# A nanobody against biotin carboxyl carrier protein

Target, the biotin carboxyl carrier protein of a bacterial acetyl-CoA carboxylase: MVGTYYGSASPNSDPFVVEGQEVKVGDTLCIIEAMKMMNQIESDKSGRISKILVENGNPVEFDQILFIIE

Starting binder, a 125-residue nanobody: QVQLQESGGGLVQAGGSLRLSCAASGGTFSIYAMGWFRQAPGKEREFVAASIWSSDRTYYADSVRGRFTISRDNAKNTVYLEMNSLKPEDTAVYYCAALGRLSYYSSLVVSVDFWGQGTQVTVSS

Predicted structure:
Amino acid sequence: MVGTYYGSASPNSDPFVVEGQEVKVGDTLCIIEAMKMMNQIESDKSGRISKILVENGNPVEFDQILFIIE
Amino acid sequence: QVQLQESGGGLVQAGGSLRLSCAASGGTFSIYAMGWFRQAPGKEREFVAASIWSSDRTYYADSVRGRFTISRDNAKNTVYLEMNSLKPEDTAVYYCAALGRLSYYSSLVVSVDFWGQGTQVTVSS
């Protein structure tokens, strides 16, 4: 386990992205909390979010796919 | 440069099984994962399953979990989708997809870099 996935900035905030949303390079997709650090994960691709493969609050690993962009 | 060729589609009775194949050729060393998507008439293309090329990690859409199995044969650069307990709602054109990443160390976000031509699966009552 590398960290914990969060899909929004806070429990009461809207998600950073949803399936079907267009994103650009640099857009924030999620936060990964690890070792007391909150790491923003930005898209390195432009396109449409085809699938989000993880749920809010779930553990994630280094080689795990979280987002598929088409 | 990557070329994807699907096969194995067809007409099948509900409750039946089919096995789809997708052979990849060209610059295949750039492929991080292979996947299957499907598009039913009048609907948007949707994710079905994916398999990371270099590991045993697989992903499934909820609608197919437990019925479909993705597997691969790296020696043949081929990915398979075994579809069991087929339902009429599984009727769609199934597309093979090659999923890539920009960096060796950035696998959290992948893109569909190449699509196959599609193979029709029709599940009758």

The site centers on the target's C-terminal strand, Phe67 to Glu70, and the loop before it. The binder's CDR3 pairs with this stretch through backbone hydrogen bonds from Leu108, Val110 and Val112. CDR1 and CDR2 meet target Glu61, Asp63 and Ile65, while framework Phe47 covers target Lys51, Leu53 and Ile68. Numbering is sequential along each chain and follows no antibody scheme.

All structures and effects on binding here are a model's predictions, not measurements. Each variant is made from, and compared with, the best design so far, called the parent sequence.

## Y59F

Once the Y59F variant is considered, binding is expected to decrease relative to the parent sequence. Tyr59, in CDR2, rests on target Leu53 and Ile65 and hydrogen-bonds to the Ile65 backbone. Phenylalanine keeps the packing and adds Gln64, but has no hydroxyl. The missing hydrogen bond is the likely cost, and Tyr59 stays.

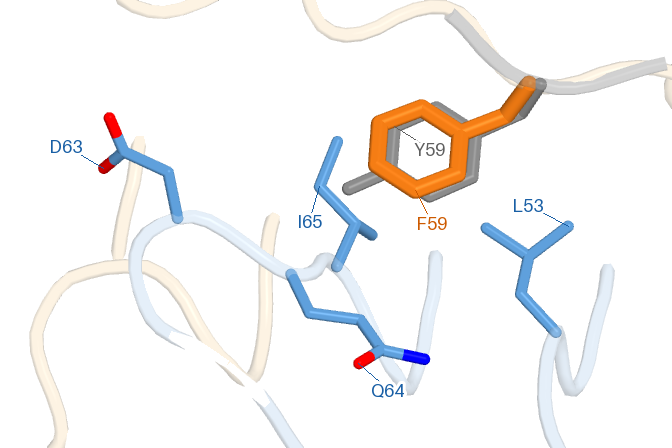
Y59F beside target Leu53, Gln64 and Ile65, with the old side chain gray, the new one orange and target residues blue. Dashes in these pictures mark polar contacts in a single prediction; the description keeps to bonds found in a majority of the models.

## L108F and V110D

L108F with V110D likely disfavors complex formation strongly, and both are dropped. In the parent sequence, both CDR3 residues pair with the target backbone, with Leu108 against target Ile41 and Leu66, and Val110 against Ile65 and Ile68. The variant has no reliable pose. Burying a carboxylate between isoleucines is a plausible cause, though the two replacements are not separated here.

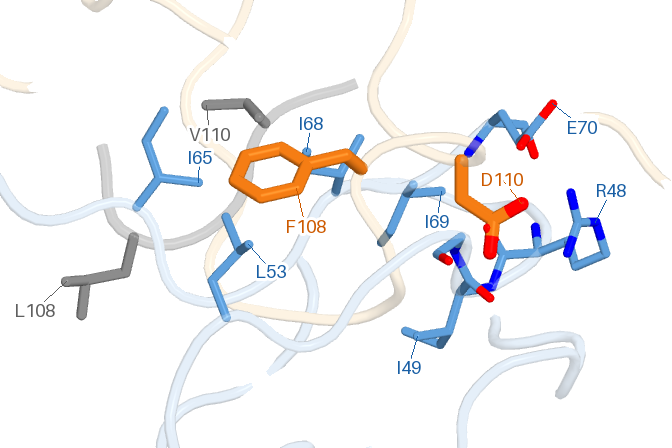
L108F and V110D laid onto the parent's pose, near target Ile65, Ile68 and Ile69.

## R101K

For binding to the target, R101K is predicted to be inconsequential. Arg101 in CDR3 only grazes target Lys45, and lysine finds no lasting partner. The replacement preserves the charge at a position that appears to contribute little. The parent sequence is unchanged.

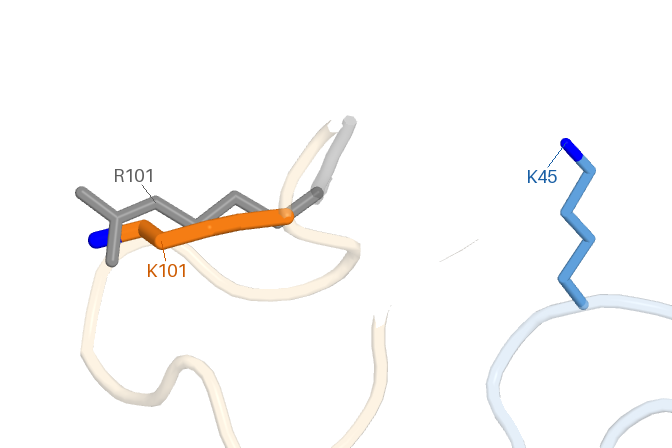
R101K near target Lys45.

## Y59R and R101Y

The model suggests that Y59R with R101Y leaves affinity far lower than before. The complex cannot be placed with confidence, and neither replacement is kept. Since Arg101 is peripheral, suspicion falls on position 59, where a flexible, charged chain replaces the ring covering target Leu53 and Ile65.

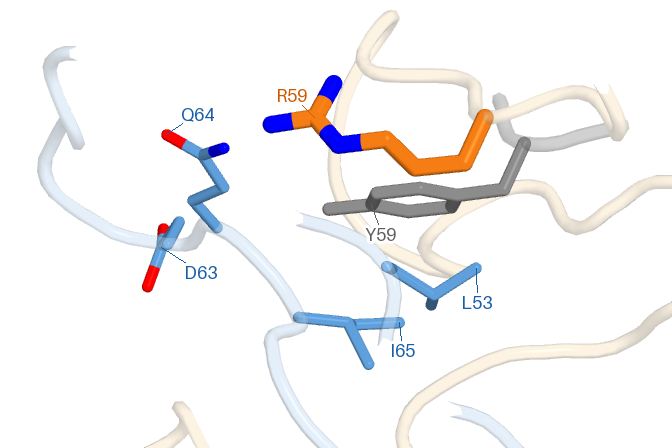
Y59R with target Leu53, Asp63 and Ile65.

## S106N and V109Y

With S106N and V109Y, binding is expected to decrease, so both are set aside. Neither serine nor asparagine at CDR3 position 106 holds a target contact. Val109 fits against target Leu29, Phe67 and Ile69, whereas tyrosine reaches Ile41 and loses Ile69. A rigid ring may suit this hydrophobic patch poorly, although its effect is not isolated.

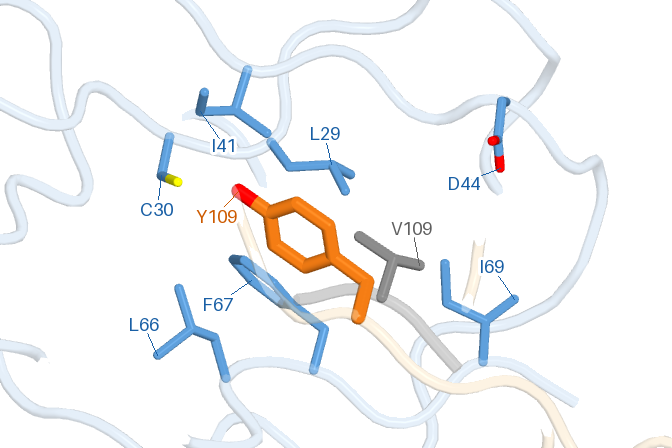
V109Y among target Leu29, Ile41, Phe67 and Ile69.

## Y59V and G100K

Together, Y59V and G100K likely disfavor complex formation by a wide margin and are discarded. No dependable pose emerges. Valine lacks the reach and hydroxyl that Tyr59 offers target Ile65. In CDR3, lysine puts bulk and positive charge where Gly100 skims target Lys45. Either could be responsible.

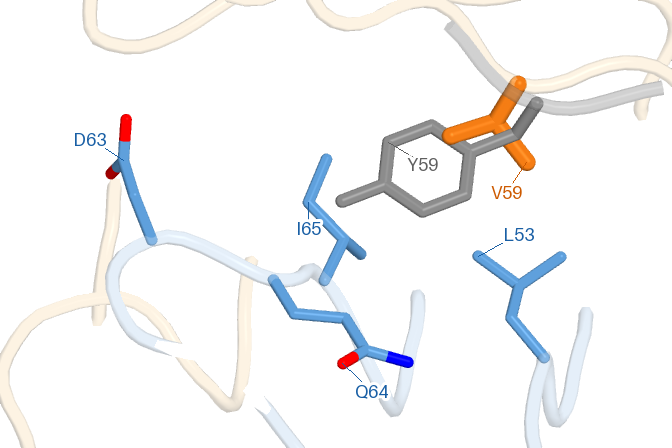
Y59V with target Leu53, Gln64 and Ile65.

## V109M

V109M is predicted to be inconsequential for binding, and Val109 remains. Methionine retains target Leu29, Phe67 and Ile69 and extends to Glu42 and Ser43. Unlike tyrosine, this flexible chain preserves the original hydrophobic contacts, which may explain why it is tolerated. The extra reach brings no evident benefit.

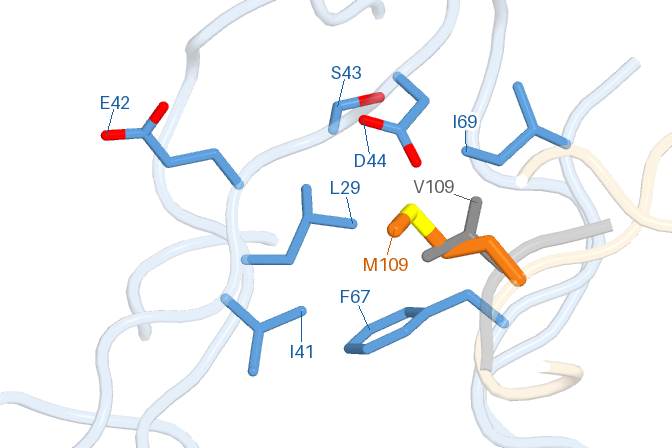
V109M with target Leu29, Glu42, Ser43, Phe67 and Ile69.

## Y59N and S111A

The model suggests that Y59N with S111A leaves affinity much lower, and the pair is rejected. The binding pose becomes uncertain. Asparagine can form hydrogen bonds, but is probably too short and polar to cover target Leu53 and Ile65 as Tyr59 does. Alanine also removes the hydroxyl of CDR3 Ser111, which lies against target Lys45, so the cause remains ambiguous.

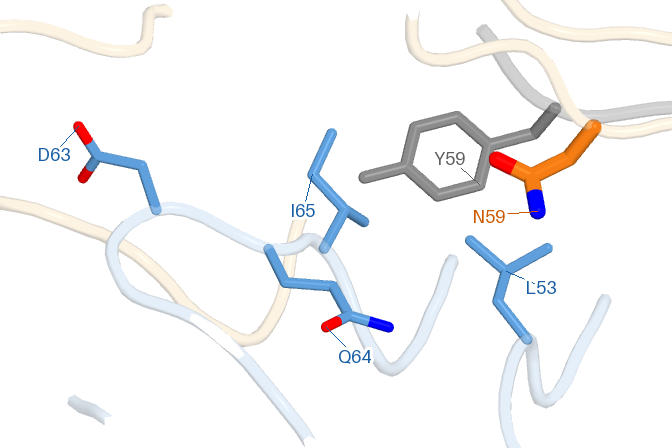
Y59N with target Leu53, Gln64 and Ile65.

## I52Q and V112F

Once I52Q and V112F are introduced, binding is expected to stay level. In CDR2, Gln52 keeps isoleucine's contact with target Ile65 and adds a hydrogen bond to the Asp63 backbone. In CDR3, Phe112 lies on target Ile68 but loses valine's backbone bond to Ile69, and Leu102 leaves target Asp44 and Lys45. Gains and losses may cancel. The parent sequence stands.

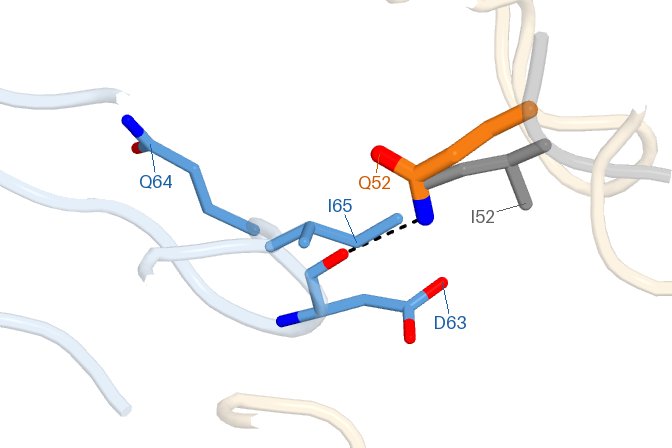
I52Q beside target Asp63, Gln64 and Ile65.

## L102W and V110M

L102W with V110M likely disfavors complex formation severely, and neither is retained. The model settles on no credible pose. Both replacements enlarge CDR3 side chains: Leu102 rests on target Asp44 and Lys45, and Val110 on Ile65 and Ile68. Valine's branched shape suits a strand, so its loss may disturb backbone pairing, but crowding by tryptophan is also possible.

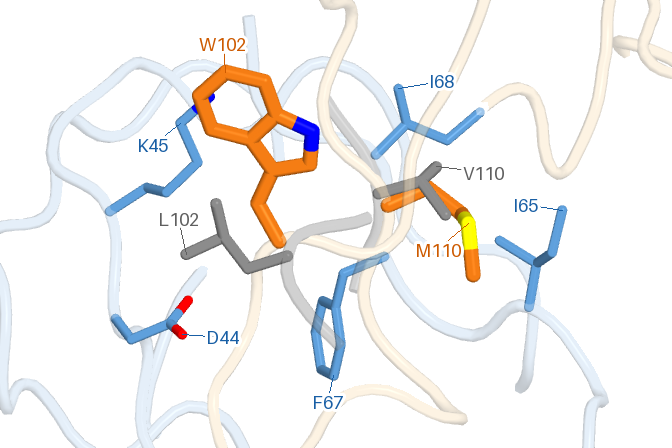
V110M and L102W with target Asp44, Lys45, Ile65 and Ile68.

## S106N and S111Y

For binding to the target, S106N with S111Y is predicted to be beneficial, and this variant becomes the parent sequence. Ser111 touches only target Lys45. Tyrosine lies across Asp44, Lys45 and Ile69 and hydrogen-bonds to both the side chain and backbone of Asp44. A ring with a polar tip seems well matched to this partly charged, partly hydrophobic surface. Binder Asn106 merely brushes target Glu42 and Asp44.

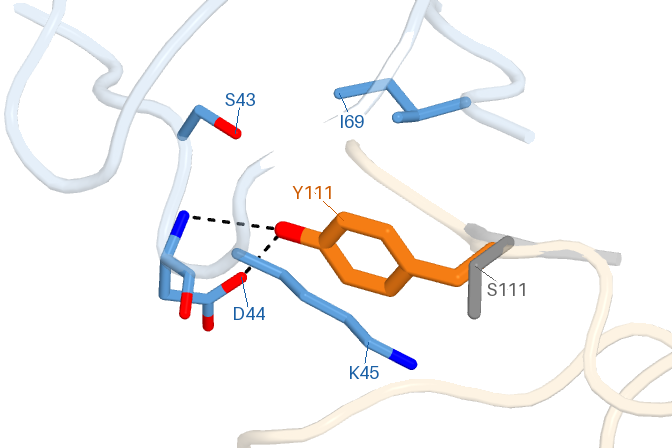
S111Y with target Asp44, Lys45 and Ile69.

## Y111S

The model suggests that Y111S leaves affinity lower than before, so Tyr111 stays. Serine gives up target Asp44 and Ile69, keeping only Lys45. Because binder Asn106 is still present, this reversal isolates the tyrosine as a real contributor to the predicted gain.

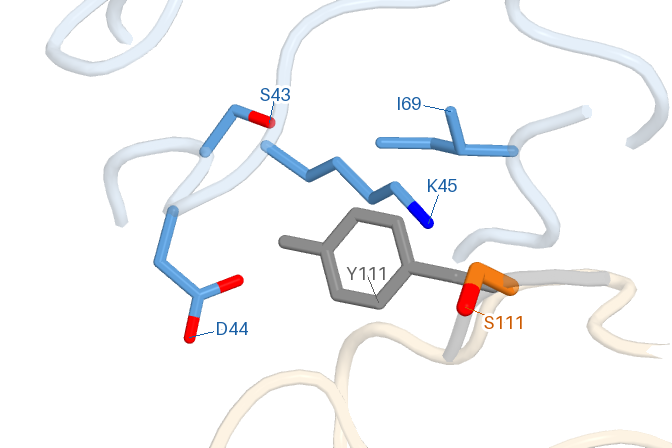
Y111S with target Asp44, Lys45 and Ile69.

## S103G and Y111S

With S103G and Y111S, binding is expected to decrease, and the pair is dropped. CDR3 position 103 hardly reaches target Asp44 as either serine or glycine. Ser111 now hydrogen-bonds to target Lys45, but that apparently cannot make up for the tyrosine's packing and its bonds to Asp44.

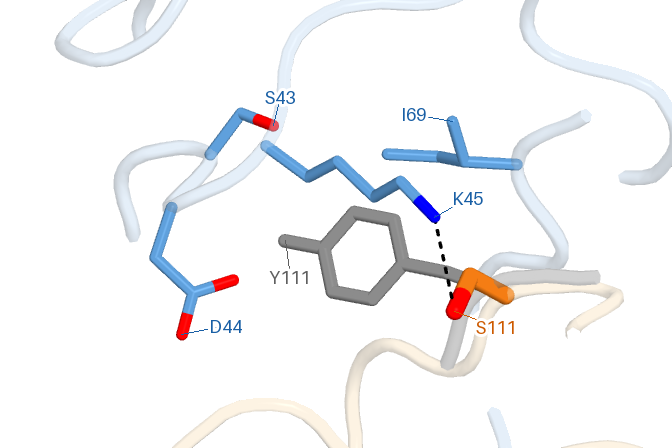
Y111S beside target Ser43, Asp44, Lys45 and Ile69.

## L108F

L108F likely favors complex formation and is carried forward. Phenylalanine keeps leucine's contacts with target Ile41 and Leu66 and the backbone bonds to Leu66 and Phe67. Neighboring Ser107 gains a bond to the target's Asp63 backbone. Position 108 has no new partners, so fuller filling of the hydrophobic recess is only an inference. The result points to V110D as the problem in the earlier pair, although the parent sequence has since changed.

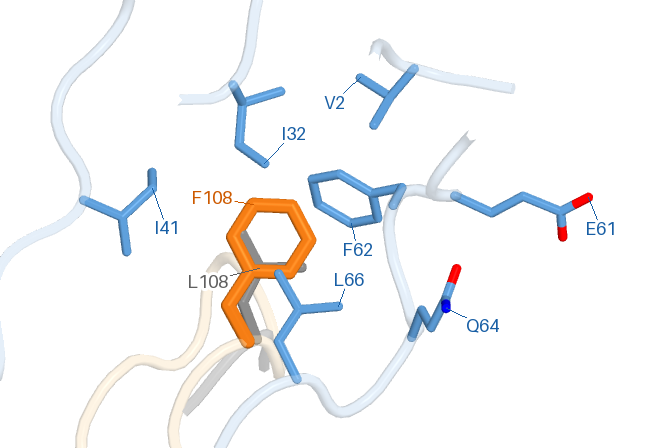
L108F among target Ile32, Ile41, Phe62 and Leu66.

## N106S and S107G

N106S with S107G is predicted to benefit binding, and both enter the parent sequence. Asn106 is only just in contact with target Phe62, whereas serine settles against it. Ser107 hydrogen-bonds to the target backbone at Asp63 and Gln64, while glycine makes a backbone bond with Phe62 instead. Binder Phe108 also gains contact with Phe62. Smaller residues may let this turn sit closer, but the credit cannot be divided between them.

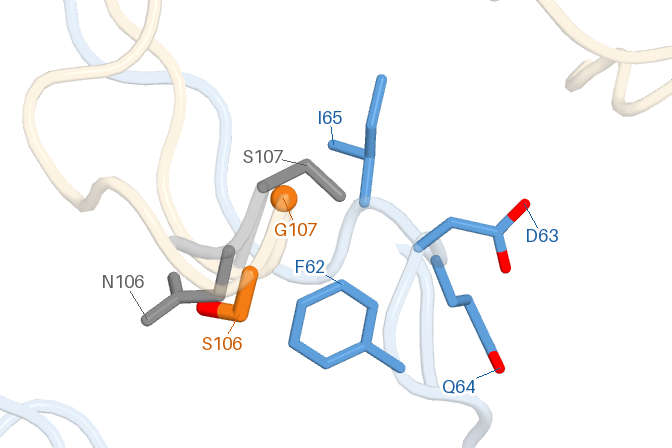
S107G and N106S along target Phe62, Asp63 and Gln64.

## Y111S with Gly107 and Phe108 in place

The model suggests that Y111S leaves affinity lower in this parent sequence too. Serine again loses target Asp44 and Ile69, and binder Val112 slips off target Glu70. The changes earlier in CDR3 do not appear to make Tyr111 dispensable, and it is kept.

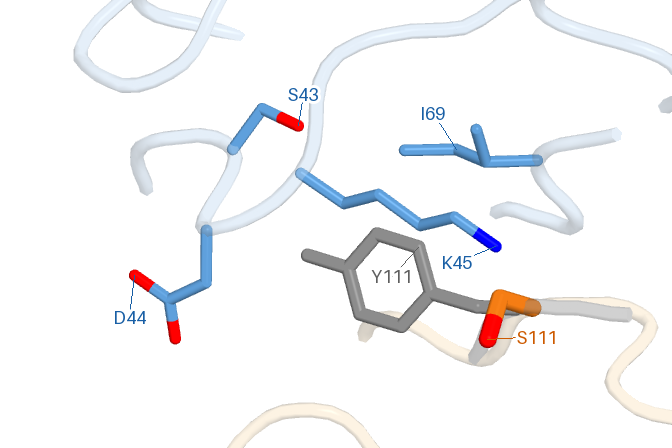
Y111S next to target Asp44, Lys45 and Ile69.

## G107A

Once G107A is considered, binding is expected to stay level with the parent sequence. Alanine preserves the backbone bond with target Phe62 and adds contact with Asp63, while binder Arg57 and Tyr59 lose packing on target Glu61 and Gln64, respectively. The turn seems to have room for a methyl group without profiting from it. Gly107 remains.

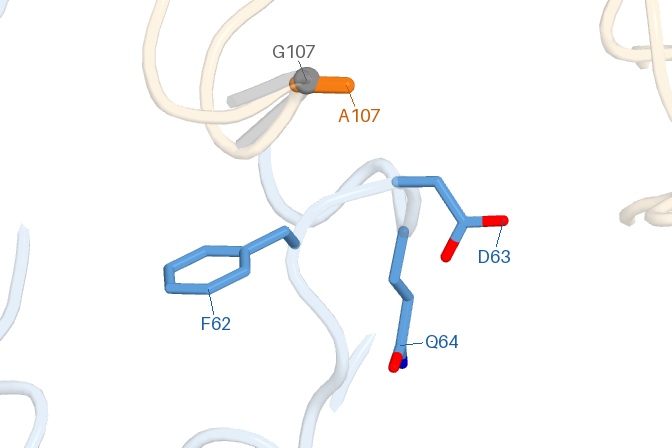
G107A with target Phe62, Asp63 and Gln64.

## I52T and F108L

I52T with F108L likely disfavors complex formation, and neither is adopted. Thr52 still touches target Ile65. In this parent sequence, Phe108 reaches target Val60 and Phe62 and bonds to the Gln64 backbone. Leucine loses those contacts, picks up Met1 and keeps Ile41 and Leu66. This agrees with the earlier preference for phenylalanine, though threonine may share the cost, as binder Tyr32 also leaves target Asp63 and Ile65.

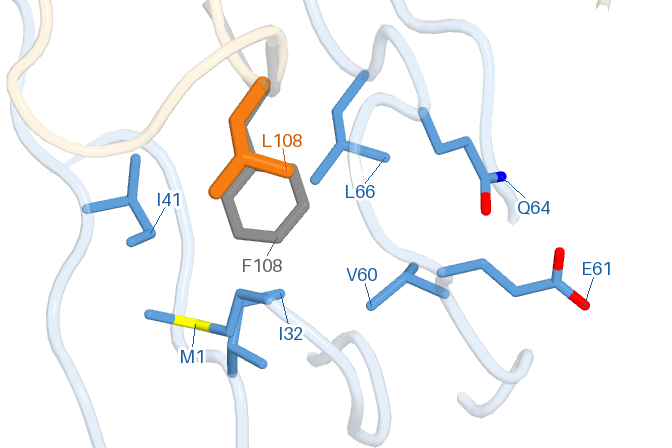
F108L with target Met1, Ile41, Val60 and Leu66.

## I52K and F108Y

For binding to the target, I52K with F108Y is predicted to be inconsequential, so the parent sequence is retained. Lys52 stays on target Ile65 and, like glutamine, bonds to the Asp63 backbone. Tyr108 keeps target Ile41 and Leu66 but trades Val60 and Phe62 for Ile32 and loses the Gln64 backbone bond. Either ring may be acceptable here, unless the two replacements offset each other.

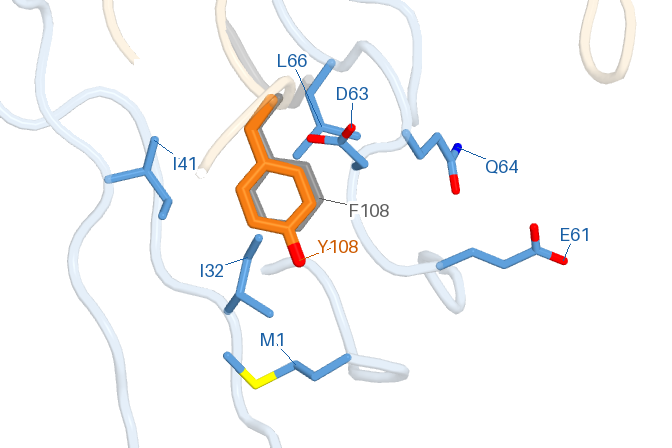
F108Y with target Ile32, Ile41 and Leu66.

## The resulting design

Best sequence overall: QVQLQESGGGLVQAGGSLRLSCAASGGTFSIYAMGWFRQAPGKEREFVAASIWSSDRTYYADSVRGRFTISRDNAKNTVYLEMNSLKPEDTAVYYCAALGRLSYYSGFVVYVDFWGQGTQVTVSS

It differs from the start by S107G, L108F and S111Y, all in CDR3, with position 106 back at serine. Its predicted binding is far better than that of the starting design, and the modelled interface is confident.

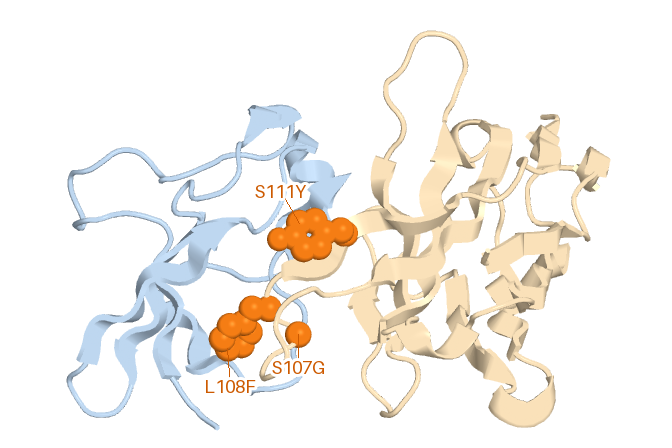
The whole complex, with the target pale blue, the binder pale orange and side chains that differ from the start as orange spheres.

## What the target wants from a binder

The predictions favor a CDR3 that pairs with the backbone of target Leu66, Phe67 and Ile69 and presents hydrophobic side chains along that strand. An aromatic ring at binder position 108 suits target Ile41 and Leu66. Valine or methionine at 109 covers target Leu29, Phe67 and Ile69, and Val110 fits against Ile65 and Ile68. Glycine or alanine at 107, following Ser106, suits the turn beside target Phe62.

Two binder tyrosines combine packing with hydrogen bonds: Tyr111 at target Asp44, Lys45 and Ile69, and Tyr59 at target Leu53 and the Ile65 backbone. Around them, the modelled complex has salt bridges from binder Glu44, Arg57 and Asp113 to target Arg48, Asp63 and Lys45, respectively, although these binder positions are never varied.

The predictions argue most directly against removing the hydroxyl of Tyr59 or shrinking Tyr111 to serine. On the weaker evidence of paired replacements, they also disfavor non-aromatic residues at 59, tyrosine at 109, and aspartate or methionine at 110. Lysine at 101 and long polar side chains at 52 appear tolerated, with no predicted gain.